Binding a helical surface of a Pseudomonas conjugal transfer protein

A helical surface that mixes leucines and aromatic rings with charged side chains sets a binder two tasks: to cover the nonpolar groups, and to compensate any polar group it takes out of water. The target here, a conjugal transfer protein from the Pseudomonas syringae group, presented such a surface to a 93-residue minibinder.

Target sequence: MANAHSTETTLPELDSYLDITDELNSLRNAFESYHSLVSAYLLRYAEQNSDRENCARFIHGLNTLFYSTLARSERAENALQNLGAHN

Starting binder: MSEEKKKELKVVFKELVGLEEEAEKLFEFDEEVAEELIRKAAKEIKENPGDEEVAYRVNKLYIYLYPYGLKFREEVKSLFSRIISRLKSLFSS

Structure prediction before any mutation:
């Protein structure tokens, strides 16, 4: 009984996990918005002037951040889903 | 709290701390490159007075990189702070 009770997720705990998940989604959306807007503009800017190297460096940095964010976000979300499960 | 829940919370913490560390490095890098892009763009306007296409491109670059990037970084830092704070409270006894 005590061991089974200690492994169950209570409603306040579930609310906490859901809140963290919502904020993680907001964080990912912020990165996606910035990545999408700035990358599209920098690609166009690079096509029209001589500072292509700095644009490419910036886009490379944004891509690195974005892909790392997706991978870590997925792992964190999977762990949060596991915490929400009743076993 | 069970050992299984502690393991999963540690995974969430590890990934978020890793993400925060990577973001800080990229923000420092992006800030330096963005300022160089903006500085070179200002020189481009000065060297091409009256060129409407140059003025348009540089103004949009300034709008997207300088003030928008600062707002994005502050928003991201705020979200990290809140997420980490909530996570730490789940670990506290």
């Amino acid at each position: 009984m005590a061991n089974a009770h200690s492994t169950e997720t209570t409603l306040p705990e579930l609310d906490s996990y859901l809140d963290i998940t919502d904020e993680l989604n907001s964080l990912r959306n912020a990165f996606e918005s910035y990545h999408s807007l700035v990358s599209a503009y920098l690609l166009r800017y690079a096509e029209q002037n001589s500072d292509r190297e700095n644009c490419a460096r910036f886009i490379h940095g944004l891509n690195t951040l974005f892909y790392s964010t997706l991978a870590r976000s997925e792992r964190a979300e999977n762990a949060l889903q596991n915490l929400g499960a009743h076993n | 709290m069970s050992e299984e829940k502690k393991k999963e919370l540690k995974v969430v913490f590890k990934e978020l701390v890793g993400l925060e560390e990577e973001a800080e490095k990229l923000f420092e890098f992006d800030e330096e490159v963005a300022e160089e892009l903006i500085r070179k763009a200002a020189k481009e306007i000065k060297e091409n007075p009256g060129d409407e296409e140059v003025a348009y491109r540089v103004n949009k670059l300034y709008i997207y990189l300088y003030p928008y990037g600062l707002k994005f970084r502050e928003e991201v830092k705020s979200l990290f702070s809140r997420i980490i704070s909530r996570l730490k409270s789940l670990f506290s006894s």

All structures and outcomes were computed predictions, untested by experiment. Each variant was made by mutating the current lead, the best binder so far, and was discarded unless it surpassed that lead.

(1) The p.Glu15Lys and p.Phe72Leu changes seemed to hurt predicted binding. Binder Glu15 had formed salt bridges with target Arg72 and Arg75, while binder Phe72 had rested against target Ala30, Phe31 and Tyr34. The variant could not be placed reliably, but charge repulsion and the loss of an aromatic ring were both plausible costs.

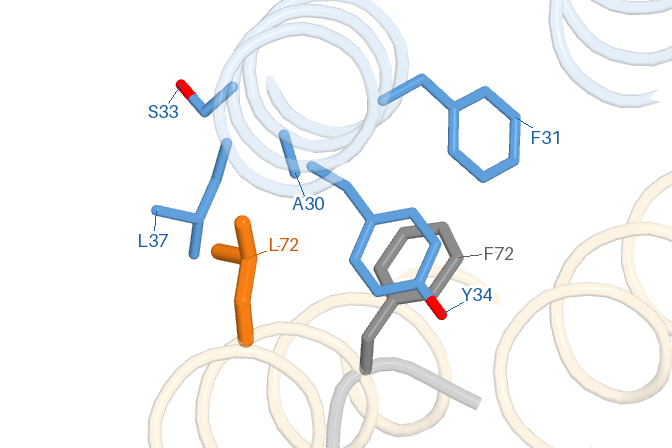
The p.Phe72Leu site, with the old side chain in gray, the new in orange, and target residues including Ala30, Phe31 and Tyr34 in blue. Only one of the repeated predictions is pictured each time, with dashes for its possible hydrogen bonds; some don't hold up in repeat predictions, and the text doesn't count them.

(2) Upon p.Arg82Leu and p.Leu87Ile, the complex was predicted to form far less readily. Binder Arg82 had paired with target Glu23, and binder Leu87 had touched target Ile20. No dependable structure emerged. Leucine could not have kept the salt bridge, and the earlier branching of isoleucine may have spoiled the fit.

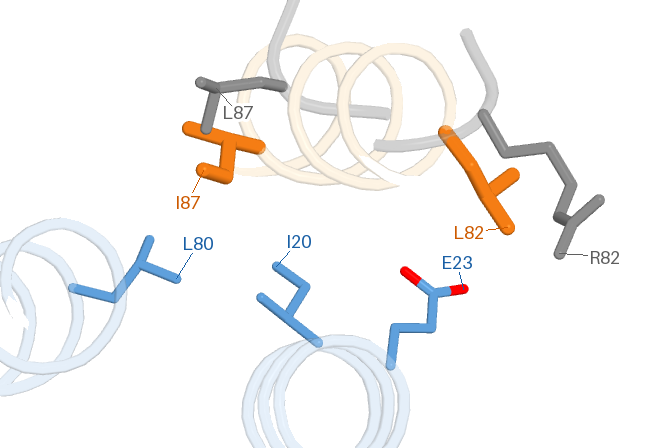
Mutations p.Arg82Leu and p.Leu87Ile, with target Ile20, Glu23 and Leu80.

(3) Judged against the current lead, p.Glu22Tyr and p.Val33Trp conferred greatly diminished predicted binding. Binder Glu22 had hydrogen-bonded to target Ser68 and paired with Arg72, while binder Val33 had met target Phe58. The new geometry was uncertain, leaving lost charge and excess bulk as possible explanations.

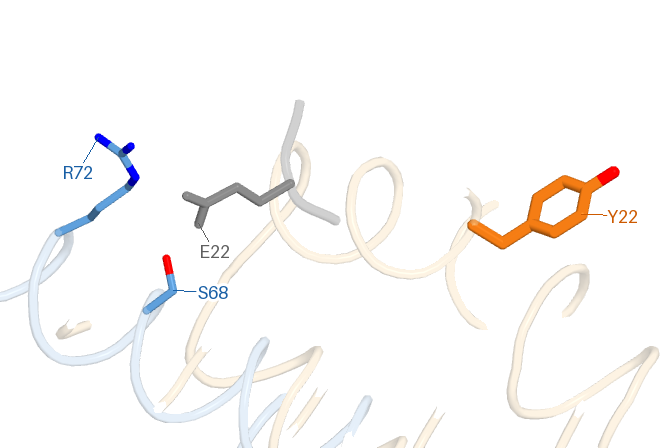
Mutation p.Glu22Tyr, overlaid on the earlier pose beside target Ser68 and Arg72.

(4) For p.Val76Ser with p.Leu79Ser, the computed consequence was much worse binding. Binder Val76 had covered target Leu27 and Phe31, and binder Leu79 target Ser26 and Leu27. Small, polar serines probably shielded this patch poorly, although the model gave no trustworthy arrangement to inspect.

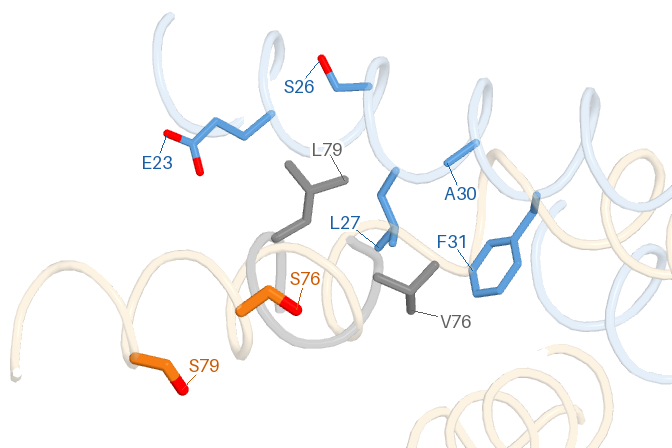
Mutations p.Val76Ser and p.Leu79Ser, overlaid on the earlier pose near target Ser26, Leu27 and Phe31.

(5) Relative to the current lead, p.Val76Asn and p.Arg86Lys seemed to strongly disfavor modelled complex formation, and the new contacts were unresolved. Asparagine again made the partner of target Leu27 and Phe31 polar. Binder Arg86 had bridged target Asp19 and Glu23; lysine kept its charge but perhaps could not span both acids.

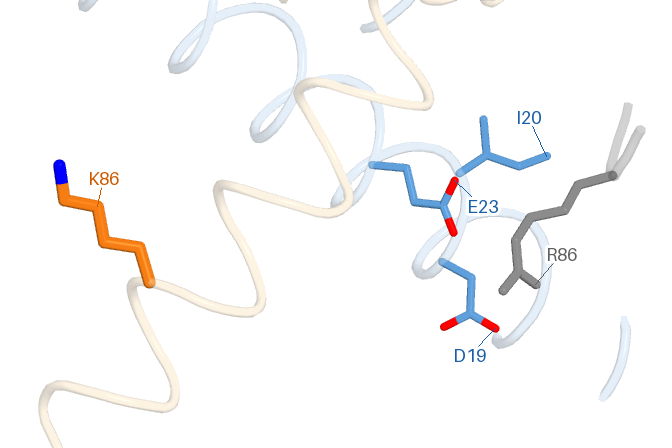
Mutation p.Arg86Lys, overlaid on the earlier pose with target Asp19, Ile20 and Glu23.

(6) The p.Lys60Pro and p.Glu75Leu changes appeared to weaken predicted binding. Before and after, binder position 60 lacked a steady partner and position 75 only grazed target Ala30. Some packing was gained elsewhere, while binder Lys5 lost its hydrogen bond to the backbone of target Glu8. These contacts explained little; proline may have disturbed the binder's second helix.

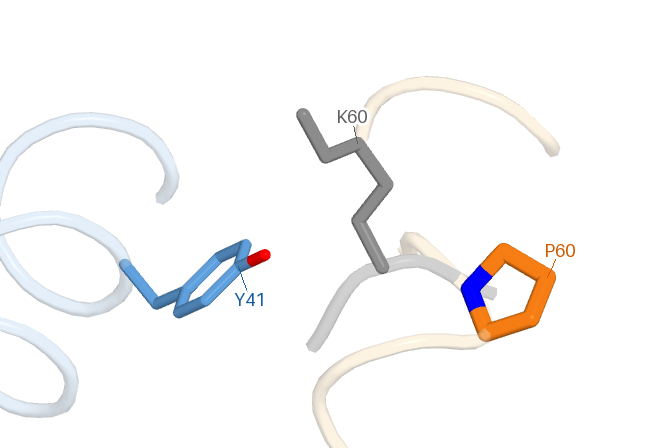
Mutation p.Lys60Pro, with target Tyr41.

(7) With p.Met1Asn and p.Ile83Lys, the modelled complex formed much less readily. Binder Met1 had made no lasting contact, whereas binder Ile83 had lain against target Glu23 and Leu27. A charge beside that leucine was a likely penalty, but the variant's placement was doubtful and neither mutation was tested alone.

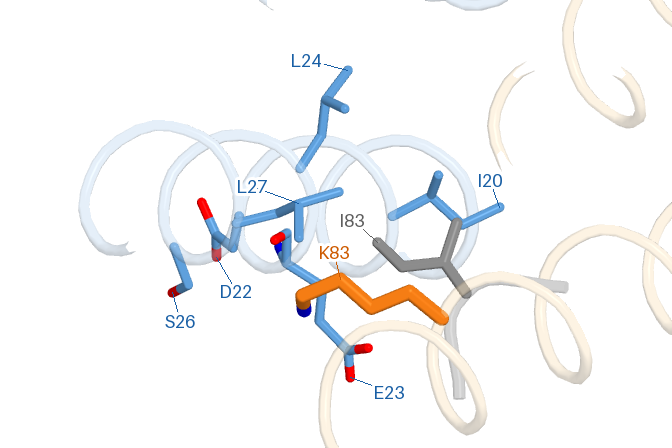
Mutation p.Ile83Lys, overlaid on the earlier pose near target Glu23, Leu24 and Leu27.

(8) Compared with the current lead, p.Lys5Phe and p.Leu37Ile conferred diminished computed binding, without a reliable geometry. Binder Lys5 had formed a salt bridge with target Glu13 and a hydrogen bond to the Glu8 backbone, neither possible for a phenyl ring. Binder Leu37 had only brushed target Leu42 and Cys55, though its replacement may also have mattered.

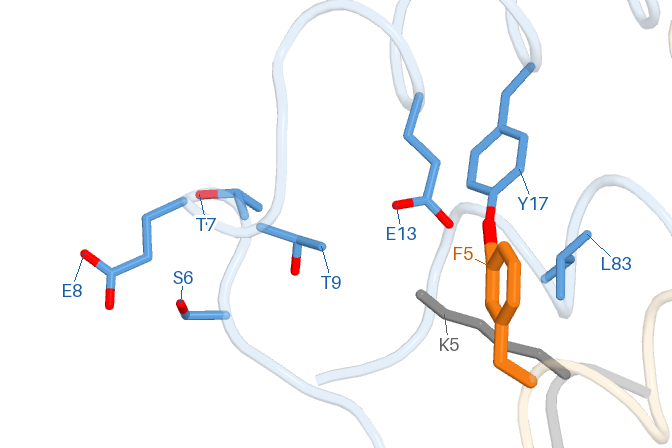
Mutation p.Lys5Phe, with target Thr7, Glu8, Thr9, Glu13 and Leu83.

(9) In the case of p.Glu15Asn and p.Leu90Ile, predicted binding worsened. Neutral asparagine removed the charge that had complemented target Arg72 and Arg75, and isoleucine reshaped a side chain that had met target Ser16 and Tyr17. The new interface was ill defined, and either change could have been responsible.

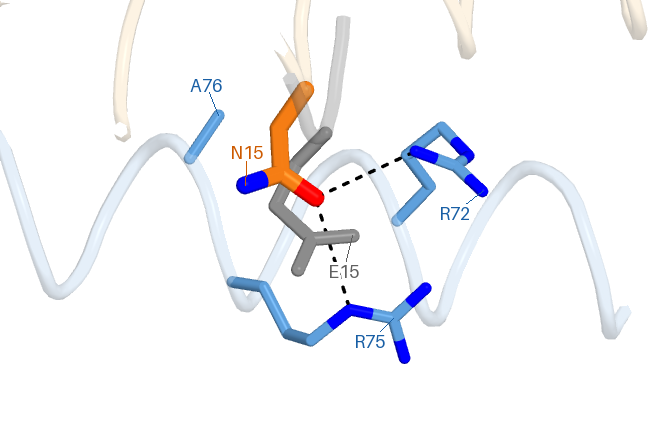
Mutation p.Glu15Asn, with target Arg72, Arg75 and Ala76.

(10) Relative to the current lead, p.Glu15Phe and p.Leu65Gly were predicted to disfavor complex formation sharply. No credible binding mode was found. The acid facing target Arg72 and Arg75 was again missing. Binder Leu65 had scarcely reached target Val38, but flexible glycine may have loosened the binder's second helix.

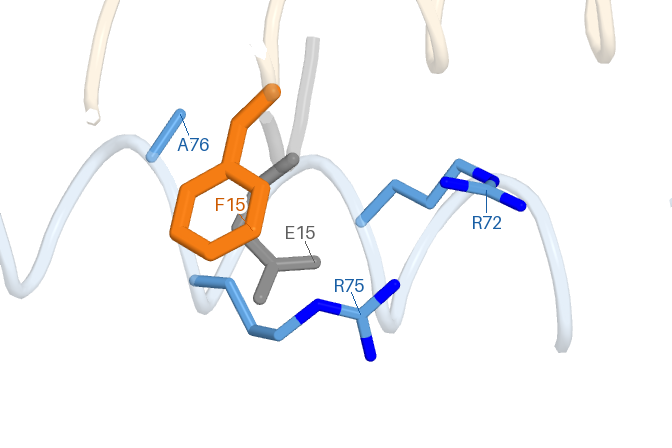
Mutation p.Glu15Phe, with target Arg72, Arg75 and Ala76.

(11) The p.Leu19Tyr and p.Leu79Ile changes seemed to help predicted binding, and this variant became the current lead. Binder Tyr19 kept the leucine's contacts with target Phe31, Thr69 and Arg72 and added Leu24, Leu27 and Ser73. Binder Ile79 retained target Leu27 but released Ser26. A larger ring with a polar tip plausibly suited this mixed surface, though its contribution was not isolated.

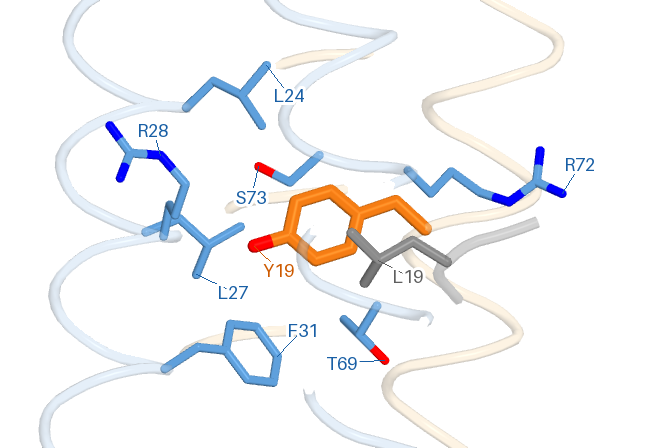
Mutation p.Leu19Tyr, with target Leu24, Leu27, Phe31, Thr69, Arg72 and Ser73.

(12) Upon p.Ala23Arg and p.Lys40Trp, the complex was expected to form far less readily. Binder Ala23 had sat against target Phe31, where a long, charged arginine might not fit. Tryptophan could not replace the salt bridge from binder Lys40 to target Asp51. Both explanations rested on the old contacts, since the new ones were unsettled.

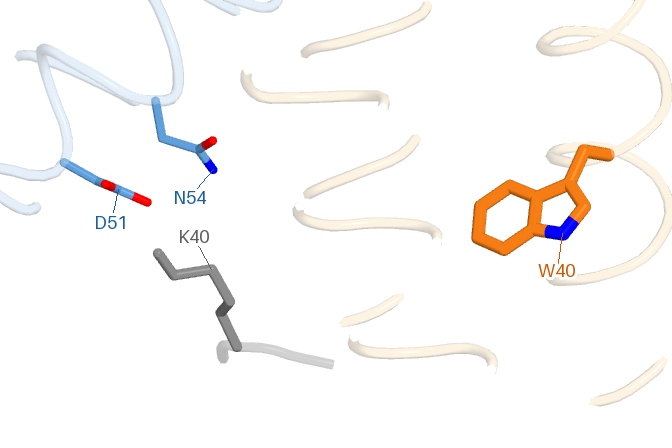
Mutation p.Lys40Trp, overlaid on the earlier pose with target Asp51 and Asn54.

(13) Judged against the current lead, p.Glu4Thr and p.Leu37His conferred weaker predicted binding. Binder position 4 skimmed target His86 either way. Binder Leu37 had by now settled against target Tyr45 and Phe58, whereas the more polar histidine found no steady partner. That loss probably contributed, and binder Glu22 also gave up its hydrogen bond to target Ser68.

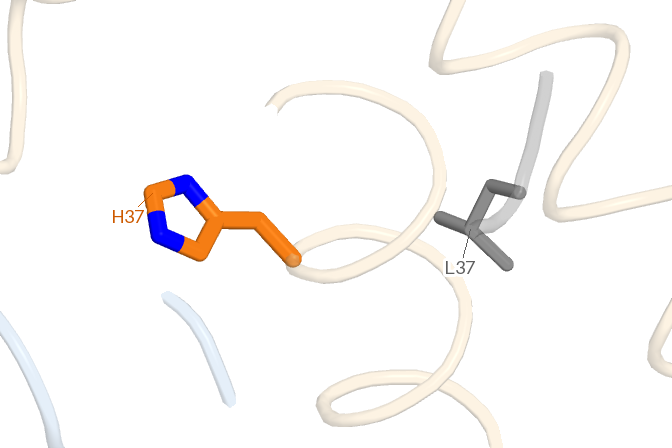
Mutation p.Leu37His, with the old binder overlaid on the new pose and no target residue near enough to draw.

(14) For p.Glu8Lys with p.Gly69Asp, computed binding improved greatly, and both mutations were carried forward. Binder Lys8 preserved packing against target Asn82 and Leu83 and added a hydrogen bond to the Asn82 backbone. Binder Asp69 hydrogen-bonded to target Tyr34, which glycine had hardly reached. These bonds, and perhaps a helix stiffened by replacing glycine, apparently outweighed lost contacts with target Ala79 and Tyr17.

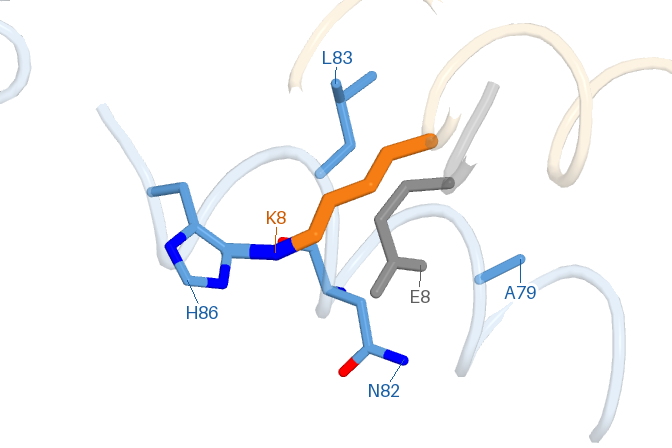
Mutation p.Glu8Lys, with target Ala79, Asn82, Leu83 and His86.

(15) Relative to the current lead, p.Lys25Asn and p.Arg86Tyr seemed to disfavor the modelled complex severely. Local contacts did not explain this: binder position 25 still grazed target Leu65, and position 86 still met target Ile20. Packing against target Ser16, Tyr34 and Asn49 was lost elsewhere, and removing a positive charge near target Asp19 and Glu23 may have been costly.

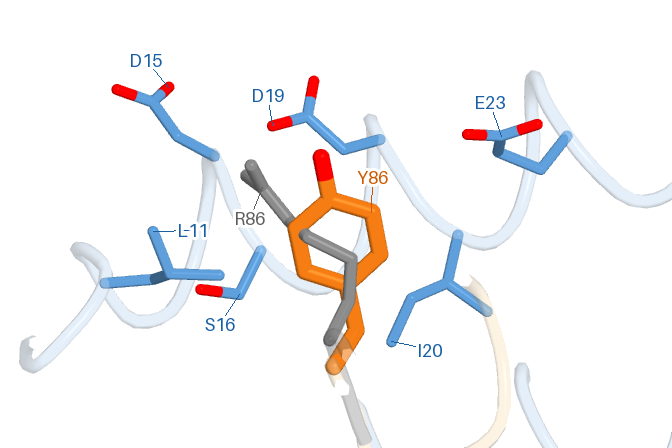
Mutation p.Arg86Tyr, with target Ser16, Asp19, Ile20 and Glu23.

(16) The p.Gly18Glu and p.Ala34Phe changes appeared to help predicted binding, and both were kept. Binder Glu18 formed a salt bridge with target Arg72, which glycine had only brushed; binder position 34 had no steady partner before or after. The new ion pair may have offset lost contacts with target Tyr34, Phe58 and Phe66, and like charges arriving near target Arg75 and Asp51. An indirect benefit from the phenylalanine remained possible.

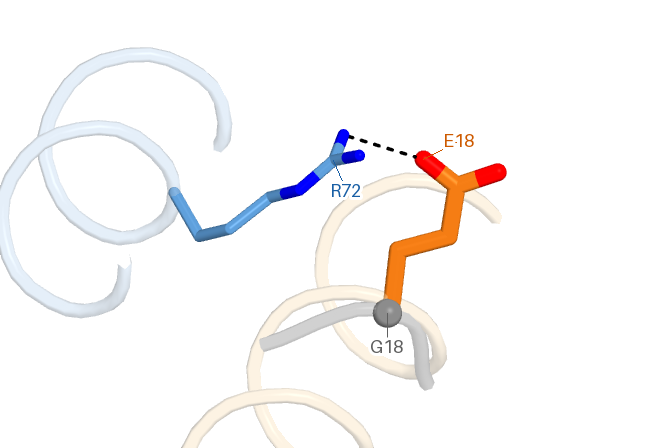
Mutation p.Gly18Glu, with target Arg72.

Variant 16 was the best design overall, with far better predicted binding than the start. It carried p.Glu8Lys, p.Gly18Glu, p.Leu19Tyr, p.Ala34Phe, p.Gly69Asp and p.Leu79Ile.

Final binder: MSEEKKKKLKVVFKELVEYEEEAEKLFEFDEEVFEELIRKAAKEIKENPGDEEVAYRVNKLYIYLYPYDLKFREEVKSIFSRIISRLKSLFSS

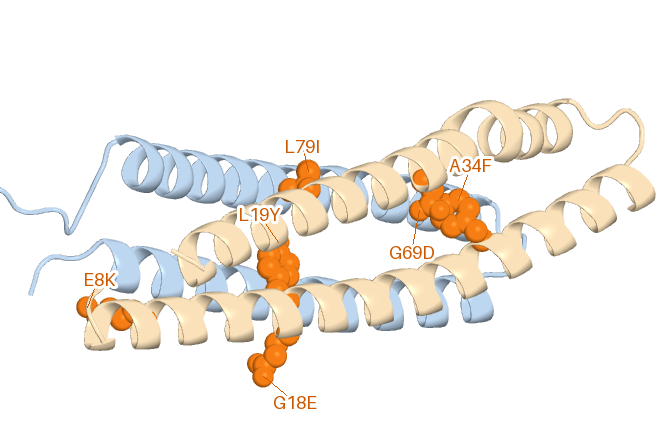
The whole final complex, with the target pale blue, the binder pale orange, and side chains differing from the start as orange spheres.

The predictions favored a nonpolar core with complementary charges around it, although paired mutations left each position's preference an inference. In the core, they favored binder Tyr19, a small Ala23, aromatic Phe72 and aliphatic residues at 76, 79 and 83, together covering target Leu24, Leu27, Phe31 and Tyr34. Binder Val33, Leu37 and Leu87 extended this nonpolar contact to target Phe58, Tyr45 and Ile20, respectively.

Around the core, the predictions favored binder acids at 15, 18 and 22 facing target Arg72 and Arg75, arginines at 82 and 86 facing target Glu23 and Asp19, and lysine at 40 facing target Asp51. Binder Lys8 and Asp69 were favored as a pair, although in the final complex binder Asp30 supplied the hydrogen bond to target Tyr34. The changes to avoid, on these predictions, were polar or charged substitutions in the core, removal of complementary charges, and new proline or glycine within the helices.